Designing a nanobody against an Arc family DNA-binding protein

The nanobody covers a patch of helix, strand and loop on an Arc family DNA-binding protein from Pseudomonas. Acidic side chains and an arginine lie there beside nonpolar proline, leucine and phenylalanine.

Target sequence: MSREDSQFKLRMPAELREKVEASAKEAKRSLNAEIVARLEDSLAEVSPPQTLLPAAKAKELAAASRQKISSVIKNRVAENVSRAIRFGHASTEIEVRDLELEFLSDKAFDELSASISSYLNDAGYVAEWDGPLYLSVSFEDS

Starting nanobody: QVQLVESGGGLVQVGGSLRLSCVVSGSISDDSFMGWYRQAPGKRREMVADINYGGRTFYAGSVKGRFTISRDNAKKTSYLQMNNVKPEDTGVYYCRLLDEGDYWGQGTQVTVSS

Here is the predicted structure of the unmutated complex.
């Protein structure tokens, strides 16, 4: 985000531009800052070979990544519950297999799942986990 | 064409043991899950145990410490070892394979008697 950085012109499809502009507005930052942030996030996963991180730092970064996973799951719950409400359903099931939760440690999985269950229970939902595959959320007695 | 065949169900006394088996005919991928689910009369089908291809296991709280899921990838078979069974373990037990598709067996009855 430096004024010293090089510039170039980018053509964007109108629909994509609208989505990125809306996201930037919600994040209270410029379109340029939003695009740079998304590119930095995308490229961080494809790094050149680096020196091995100290284990304490790797633990810290992995914990931060689990917060992003928690947000993804909560968003999926909100979307699925909204759909269930529109169709008069009493419950919904959220797929989470693509998040590869079976590769978390037992402690990390238990903490993540318990945190999300507590969040849902506090809002009045019954949450039931099918291991690392599905999260069932209900809001009526069936 | 994938088919799952459960076996090993039956009558077992409270505190006893039973071993269920599920044989898969057809192809299984190396990112598949196998699992056991059960349904008691008047209740929803519930998860009992899951196991991934590499052997990582997950259990329902009500069976943890009593039941053990395992799989033999060469035989395309999953097993559910049920120990110290309780009356609430009574129900129809279904084998599941979650692979490219989602496949279920026809179920095997387990009845726990006092």
């Amino acid at each position: 985000m430096s004024r010293e950085d090089s510039q170039f012109k980018l053509r964007m499809p109108a629909e994509l531009r609208e989505k990125v502009e809306a996201s930037a507005k919600e994040a209270k930052r410029s379109l340029n800052a939003e695009i740079v942030a998304r590119l930095e996030d995308s490229l961080a996963e494809v790094s050149p070979p680096q020196t091995l991180l100290p284990a304490a730092k790797a633990k810290e970064l992995a914990a931060a990544s689990r917060q992003k996973i928690s947000s993804v799951i909560k968003n999926r719950v909100a979307e699925n519950v909204s759909r269930a409400i529109r169709f008069g359903h009493a419950s919904t099931e959220i797929e989470v297999r693509d998040l590869e939760l079976e590769f978390l440690s037992d402690k990390a999985f238990d903490e993540l799942s318990a945190s999300i269950s507590s969040y849902l229970n506090d809002a009045g939902y019954v949450a039931e986990w099918d291991g690392p595959l599905y999260l069932s959320v209900s809001f009526e007695d069936s | 064409q994938v088919q799952l065949v459960e076996s090993g169900g039956g009558l077992v006394q409270v505190g006893g043991s039973l071993r269920l088996s599920c044989v898969v005919s057809g192809s299984i991928s190396d990112d598949s899950f196998m699992g056991w689910y059960r349904q008691a009369p008047g209740k929803r089908r519930e998860m009992v145990a899951d196991i991934n291809y590499g052997g990582r296991t997950f259990y329902a709280g009500s069976v943890k410490g009593r039941f053990t899921i395992s799989r033999d990838n060469a035989k395309k078979t999953s097993y559910l070892q049920m120990n110290n069974v309780k009356p609430e373990d009574t129900g129809v037990y279904y084998c599941r394979l979650l692979d490219e598709g989602d496949y279920w067996g026809q179920g095997t009855q387990v009845t726990v008697s006092s």

All structures and outcomes here are computed predictions about the interface, not measurements. Numbering is sequential along each chain and follows no antibody scheme.

Each candidate is made from the best design so far, called the template, and compared with it. The starting nanobody is the first template, and mutations carry forward only when a candidate replaces it.

Problem 1. Which way does predicted affinity move with glutamine in place of the binder's Phe33, in CDR1?

Solution. Sharply downward, as modelled. Phe33 rests against the target's Glu102, Pro132 and Leu133, and with glutamine the nanobody cannot be placed reliably. A polar amide is probably a poor substitute for a ring on this largely nonpolar spot.

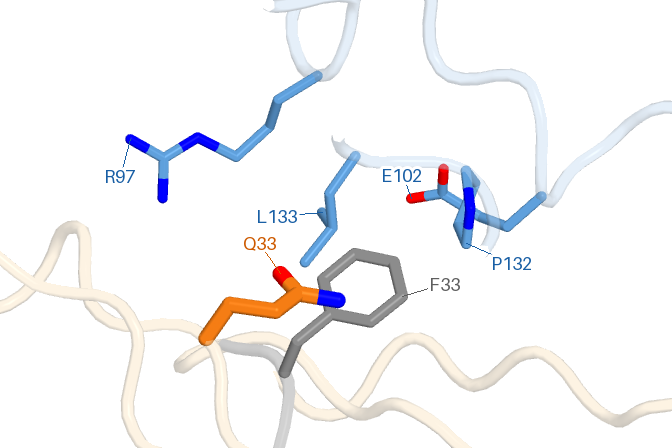
Glutamine (orange) in place of the binder's Phe33 (gray), with target residues Arg97, Glu102, Pro132 and Leu133 (blue). Each close-up shows one of several predicted models, with close polar atoms joined by dashes; only those that persist from model to model count as bonds in the text.

Problem 2. With serine in place of its Asp31, in CDR1, is the nanobody expected to bind less well than the template?

Solution. No, it is predicted to bind about as well, and the template stays. Both residues hydrogen-bond to the target's Arg97 through their backbone, which may explain why the side chain matters little here.

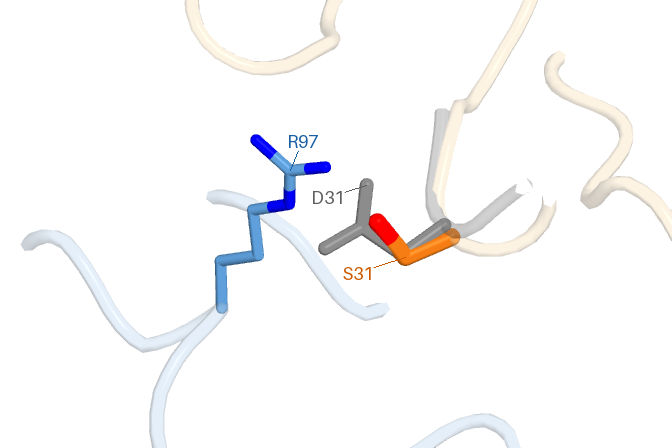
Serine in place of the binder's Asp31, with target Arg97.

Problem 3. How would you describe the impact of arginine in place of the binder's Asp102, in CDR3?

Solution. Positive, as modelled. Aspartate has no steady partner, whereas arginine forms a salt bridge with the target's Glu93 and lies against its Tyr134. A long, positive side chain seems to suit this pairing of acid and ring. Elsewhere, binder Asp31 gains a salt bridge to target Arg97, binder Asn52 a hydrogen bond to target Glu102, and binder Leu98 contact with target Tyr134. This candidate becomes the template.

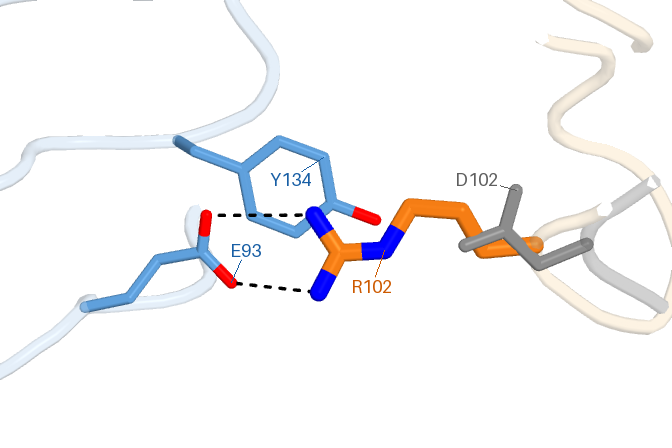
Arginine in place of the binder's Asp102, with target Glu93 and Tyr134.

Problem 4. Summarise the consequence of phenylalanine in place of the binder's Gly54 (CDR2), with valine in place of Leu98 and aspartate in place of Arg102 (both CDR3).

Solution. Greatly reduced predicted binding. Aspartate loses the bridge to target Glu93 and only grazes Tyr134. Valine keeps the target's Arg97 and Leu133 but loses Tyr134, while position 54 makes no lasting contact either way. Undoing the arginine plausibly contributes, though the mutations are not separated here.

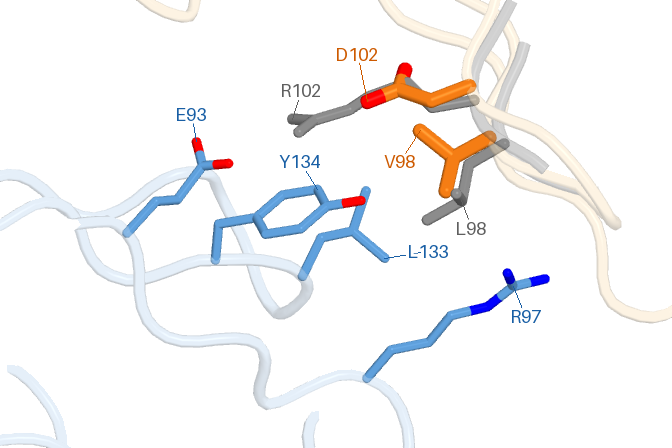
Valine and aspartate in place of the binder's Leu98 and Arg102, with target Glu93, Arg97, Leu133 and Tyr134.

Problem 5. Which is predicted to bind more strongly, the template or a candidate with tryptophan in place of both Phe33 (CDR1) and Phe58 (CDR2), plus glycine in place of Glu100 (CDR3)?

Solution. The candidate is stronger, as computed, and becomes the template. The larger rings keep the same target partners: Glu102, Pro132 and Leu133 for position 33, and Glu102, Phe109, Gly131 and Pro132 for position 58. Position 100 has no steady contact before or after.

Binder Arg56 and Leu98 stop packing against target Glu102 and Tyr134 respectively, and binder Asp99 loses its backbone hydrogen bond to target Arg97. These contacts do not explain the gain, and no single mutation can take the credit.

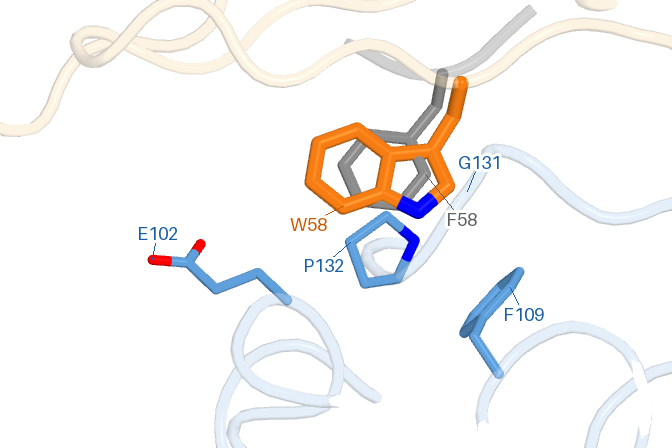
Tryptophan in place of the binder's Phe58, with target Glu102, Phe109, Gly131 and Pro132.

Problem 6. Which way does computed affinity move with methionine in place of the binder's Trp33 and, in CDR2, valine in place of Asn52 and isoleucine in place of Arg56?

Solution. Steeply downward in the prediction, with no dependable bound arrangement. In the template, Arg56 bridges to target Asp106 and hydrogen-bonds to the backbone of target Glu102 and Leu104, while Asn52 only brushes that glutamate. Isoleucine cannot supply those bonds, but the ring at 33 also disappears, so the cause may be shared.

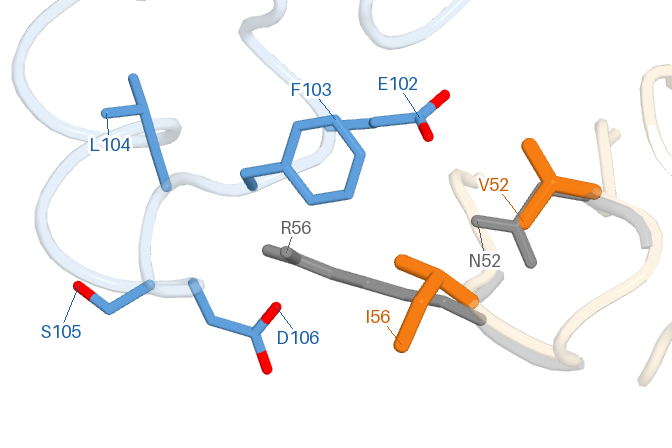
Isoleucine and valine in place of the binder's Arg56 and Asn52, overlaid on the template's pose, with target Glu102 through Asp106.

Problem 7. Is a candidate with valine in place of Trp58 predicted to bind less well than the template?

Solution. Yes, it is expected to bind far less well, and its position on the target is uncertain. Valine is nonpolar but probably too short to span the target's Glu102, Phe109, Gly131 and Pro132, as both aromatic residues do.

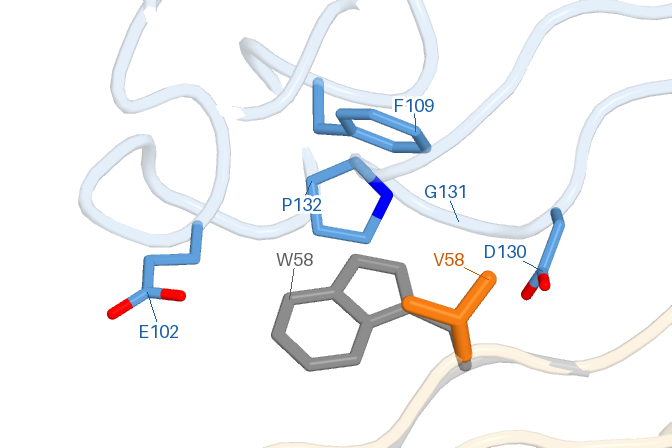
Valine in place of the binder's Trp58, overlaid on the template's pose, with target Glu102, Phe109, Gly131 and Pro132.

Problem 8. What is the predicted impact on binding of tyrosine in place of the binder's Arg56?

Solution. Strongly negative, as computed. Tyrosine hydrogen-bonds to target Asp106, but the salt bridge goes, along with the bonds to the target backbone at Glu102 and Leu104. A neutral hydroxyl apparently cannot replace arginine's charge and spread of hydrogen-bond donors.

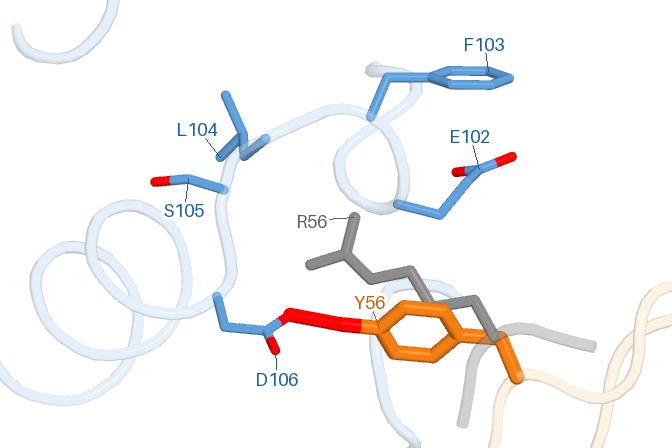
Tyrosine in place of the binder's Arg56, with target Glu102 through Asp106.

Problem 9. Summarise the consequence of glutamate in place of the binder's Asp50, in CDR2.

Solution. Reduced predicted binding. Asp50 already sits near a like charge, the target's Asp130. Glutamate keeps that pairing and also presses against target Asp130 and Leu133, so its extra length may crowd the acids together.

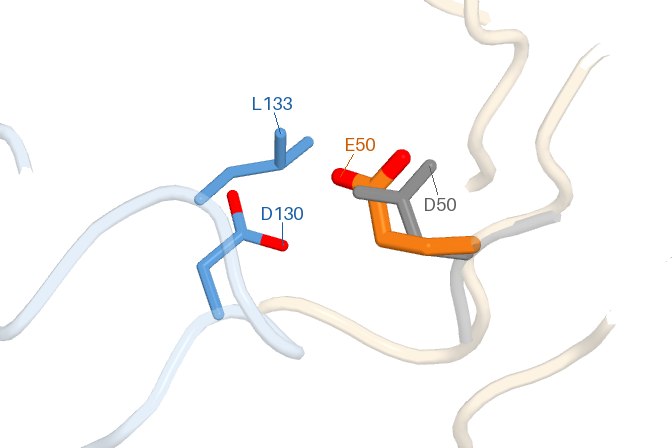
Glutamate in place of the binder's Asp50, with target Asp130 and Leu133.

Problem 10. How does asparagine in place of the binder's Arg96, in CDR3, rank against the template?

Solution. The template is predicted to bind much more strongly. Arg96 forms a salt bridge with target Asp130, whereas the short, neutral asparagine finds no steady partner. Binder Arg102 picks up a bridge to that aspartate, evidently without making up the loss.

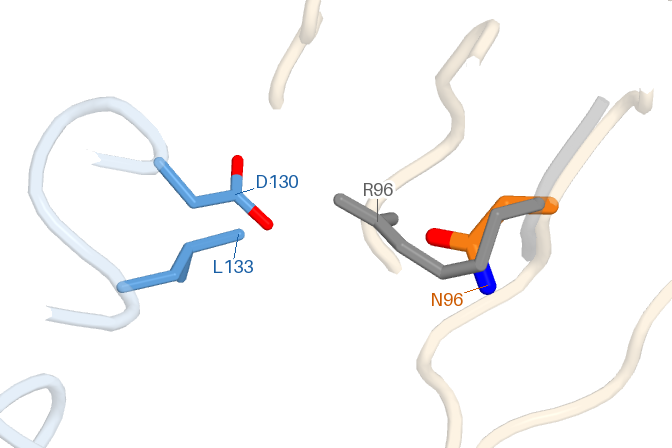
Asparagine in place of the binder's Arg96, with target Asp130 and Leu133.

Problem 11. Where does modelled affinity go when the binder has proline in place of Asp31, serine in place of Trp33 and lysine in place of Arg102?

Solution. Far downward, by prediction, and no trustworthy complex emerges. Proline cannot keep the salt bridge to target Arg97, and serine offers little to cover target Pro132 and Leu133. Lysine retains a charge suited to target Glu93, but its own effect cannot be judged in this company.

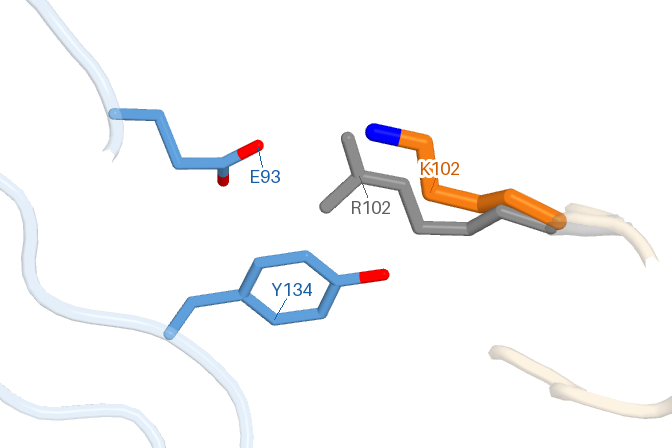
Lysine in place of the binder's Arg102, overlaid on the template's pose, with target Glu93 and Tyr134.

Problem 12. Is a candidate with isoleucine in place of Arg96 expected to bind less well than the template?

Solution. Yes, much less well, as modelled. The bridge to target Asp130 vanishes and isoleucine makes no lasting contact. Polar and nonpolar replacements both fare poorly, suggesting that this position needs arginine's charge and reach.

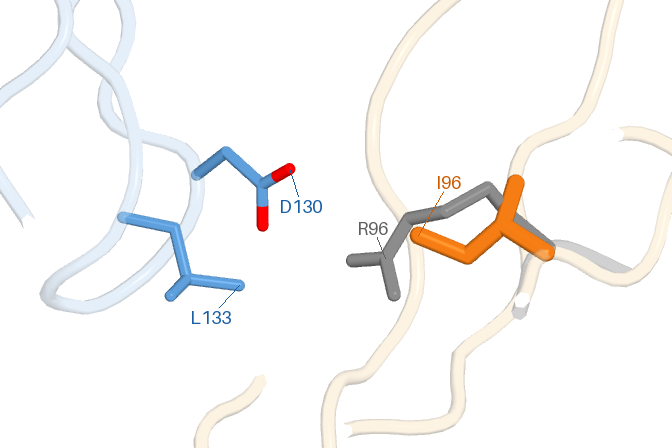
Isoleucine in place of the binder's Arg96, with target Asp130 and Leu133.

Problem 13. How would you describe the impact of tryptophan in place of the binder's Asp50?

Solution. Very negative, according to the prediction. Tryptophan removes the like-charge pairing with target Asp130 and touches target Leu133, but binder Arg96 loses its salt bridge to that aspartate. The bulky ring may disrupt a contact worth more than the one it adds.

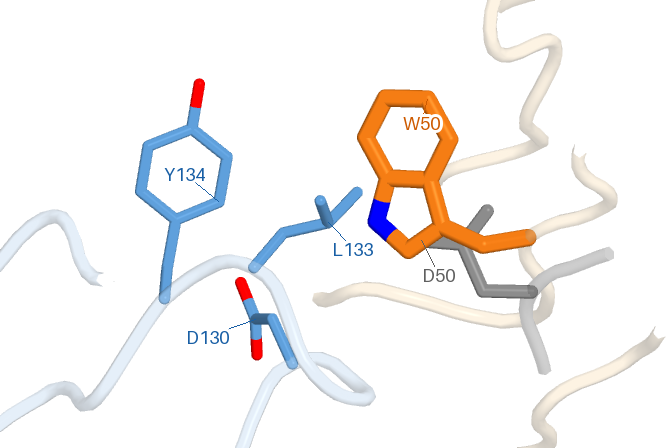
Tryptophan in place of the binder's Asp50, with target Asp130, Leu133 and Tyr134.

Problem 14. Summarise the consequence of tryptophan in place of the binder's Leu98.

Solution. Weaker computed binding. Leucine nestles against the target's Arg97 and Leu133; tryptophan keeps the arginine but trades Leu133 for Tyr134. Binder Asp31 also loses its backbone bond to target Arg97 and comes near the like-charged target Glu102, hinting that the larger ring shifts the fit.

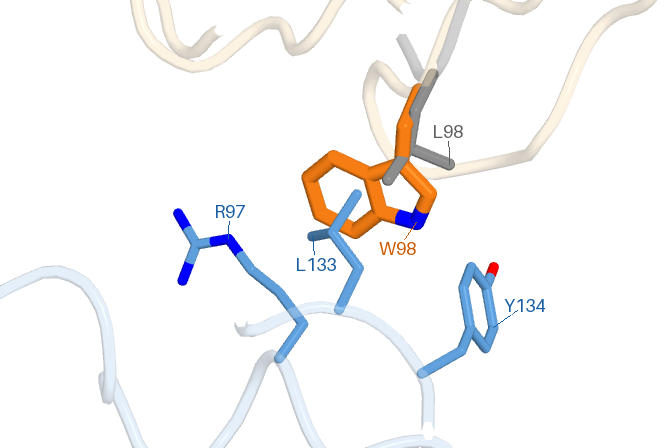
Tryptophan in place of the binder's Leu98, with target Arg97, Leu133 and Tyr134.

Problem 15. Which has the higher predicted affinity, the template or a candidate with glutamate in place of Arg102?

Solution. The template, by a wide computed margin. The candidate settles into no convincing pose. It gives up the arginine that engages target Glu93 and Tyr134, and its negative charge would probably repel the former.

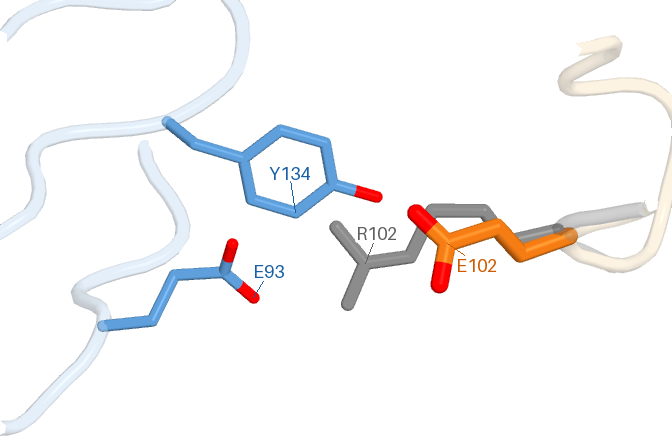
Glutamate in place of the binder's Arg102, overlaid on the template's pose, with target Glu93 and Tyr134.

Problem 16. Which way does modelled affinity move with glutamate in place of the binder's Trp33?

Solution. Predicted affinity falls sharply, and the nanobody has no reliable placement. An acid here would face the target's negative Glu102 and nonpolar Pro132 and Leu133, a likely mismatch with everything the ring covers.

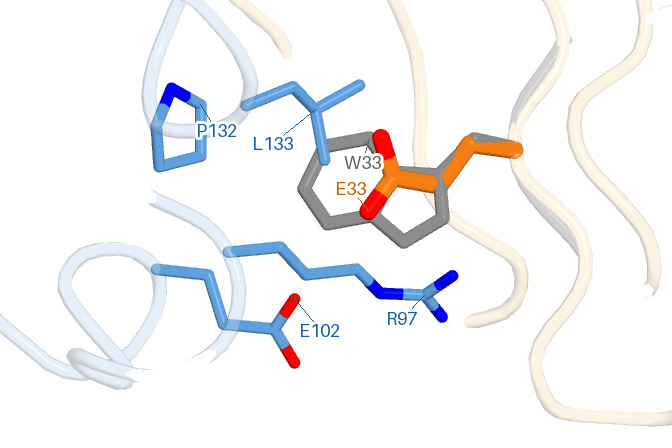
Glutamate in place of the binder's Trp33, overlaid on the template's pose, with target Arg97, Glu102, Pro132 and Leu133.

Problem 17. Is a candidate with phenylalanine in place of Trp33 expected to bind less well than the template?

Solution. No, it is predicted to bind better and becomes the template. Phenylalanine keeps the target's Glu102, Pro132 and Leu133 and adds Arg97. That arginine loses its bridge to binder Asp31 and its contact with binder Leu98, and binder Glu46 nears the like-charged target Glu128. The smaller ring seems to fit better despite these costs, suggesting that the gain in Problem 5 comes from the binder's Trp58, Gly100 or both.

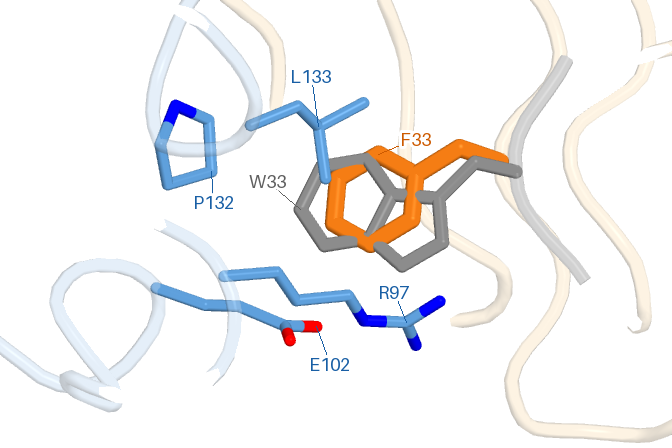
Phenylalanine in place of the binder's Trp33, with target Arg97, Glu102, Pro132 and Leu133.

Problem 18. What is the predicted impact on binding of proline in place of the binder's Asp50?

Solution. Negative, as modelled. Proline removes the like charge but only skims the target's Asp130, Gly131 and Leu133. The contacts leave the loss unexplained; perhaps aspartate helps hold neighbouring binder residues in position.

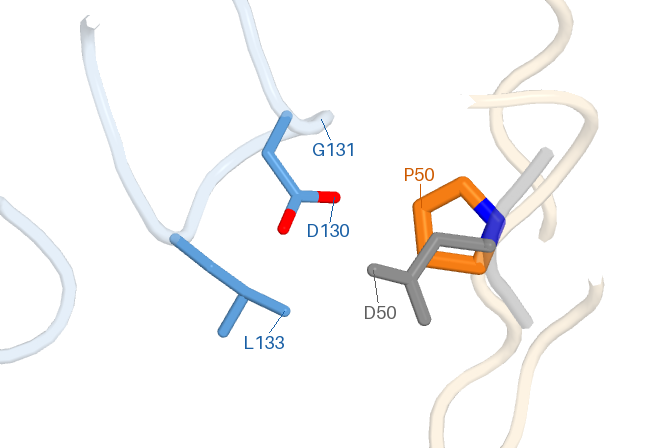
Proline in place of the binder's Asp50, with target Asp130, Gly131 and Leu133.

The best design is the candidate from Problem 17, predicted to bind far better than the starting nanobody, with a confidently modelled interface. It carries tryptophan in place of Phe58, glycine in place of Glu100 and arginine in place of Asp102.

Final sequence: QVQLVESGGGLVQVGGSLRLSCVVSGSISDDSFMGWYRQAPGKRREMVADINYGGRTWYAGSVKGRFTISRDNAKKTSYLQMNNVKPEDTGVYYCRLLDGGRYWGQGTQVTVSS

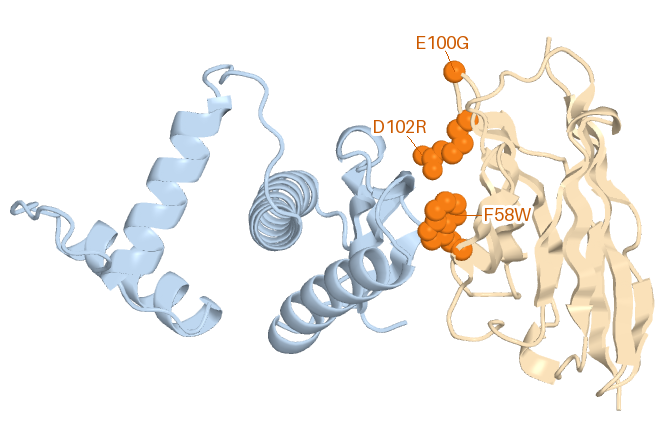
The final complex, with the target pale blue, the binder pale orange and side chains that differ from the start as orange spheres.

Against this target, the predictions favor arginines facing the acids: binder Arg56 with target Asp106 and nearby backbone, binder Arg96 with target Asp130, and binder Arg102 with target Glu93 and Tyr134. They also favor aromatic rings around the target's Pro132, with phenylalanine preferred at binder position 33. Tryptophan serves at 58, although its benefit is never separated from that of glycine at 100.

Among the binder residues tried, leucine is preferred at 98 and aspartate at 50, despite the latter's acidic neighbour, while position 31 tolerates serine in the starting design. The predictions argue against polar replacements at 33, a small side chain at 58, neutral residues at 56 or 96, an acid at 102, and extra bulk at 50 or 98.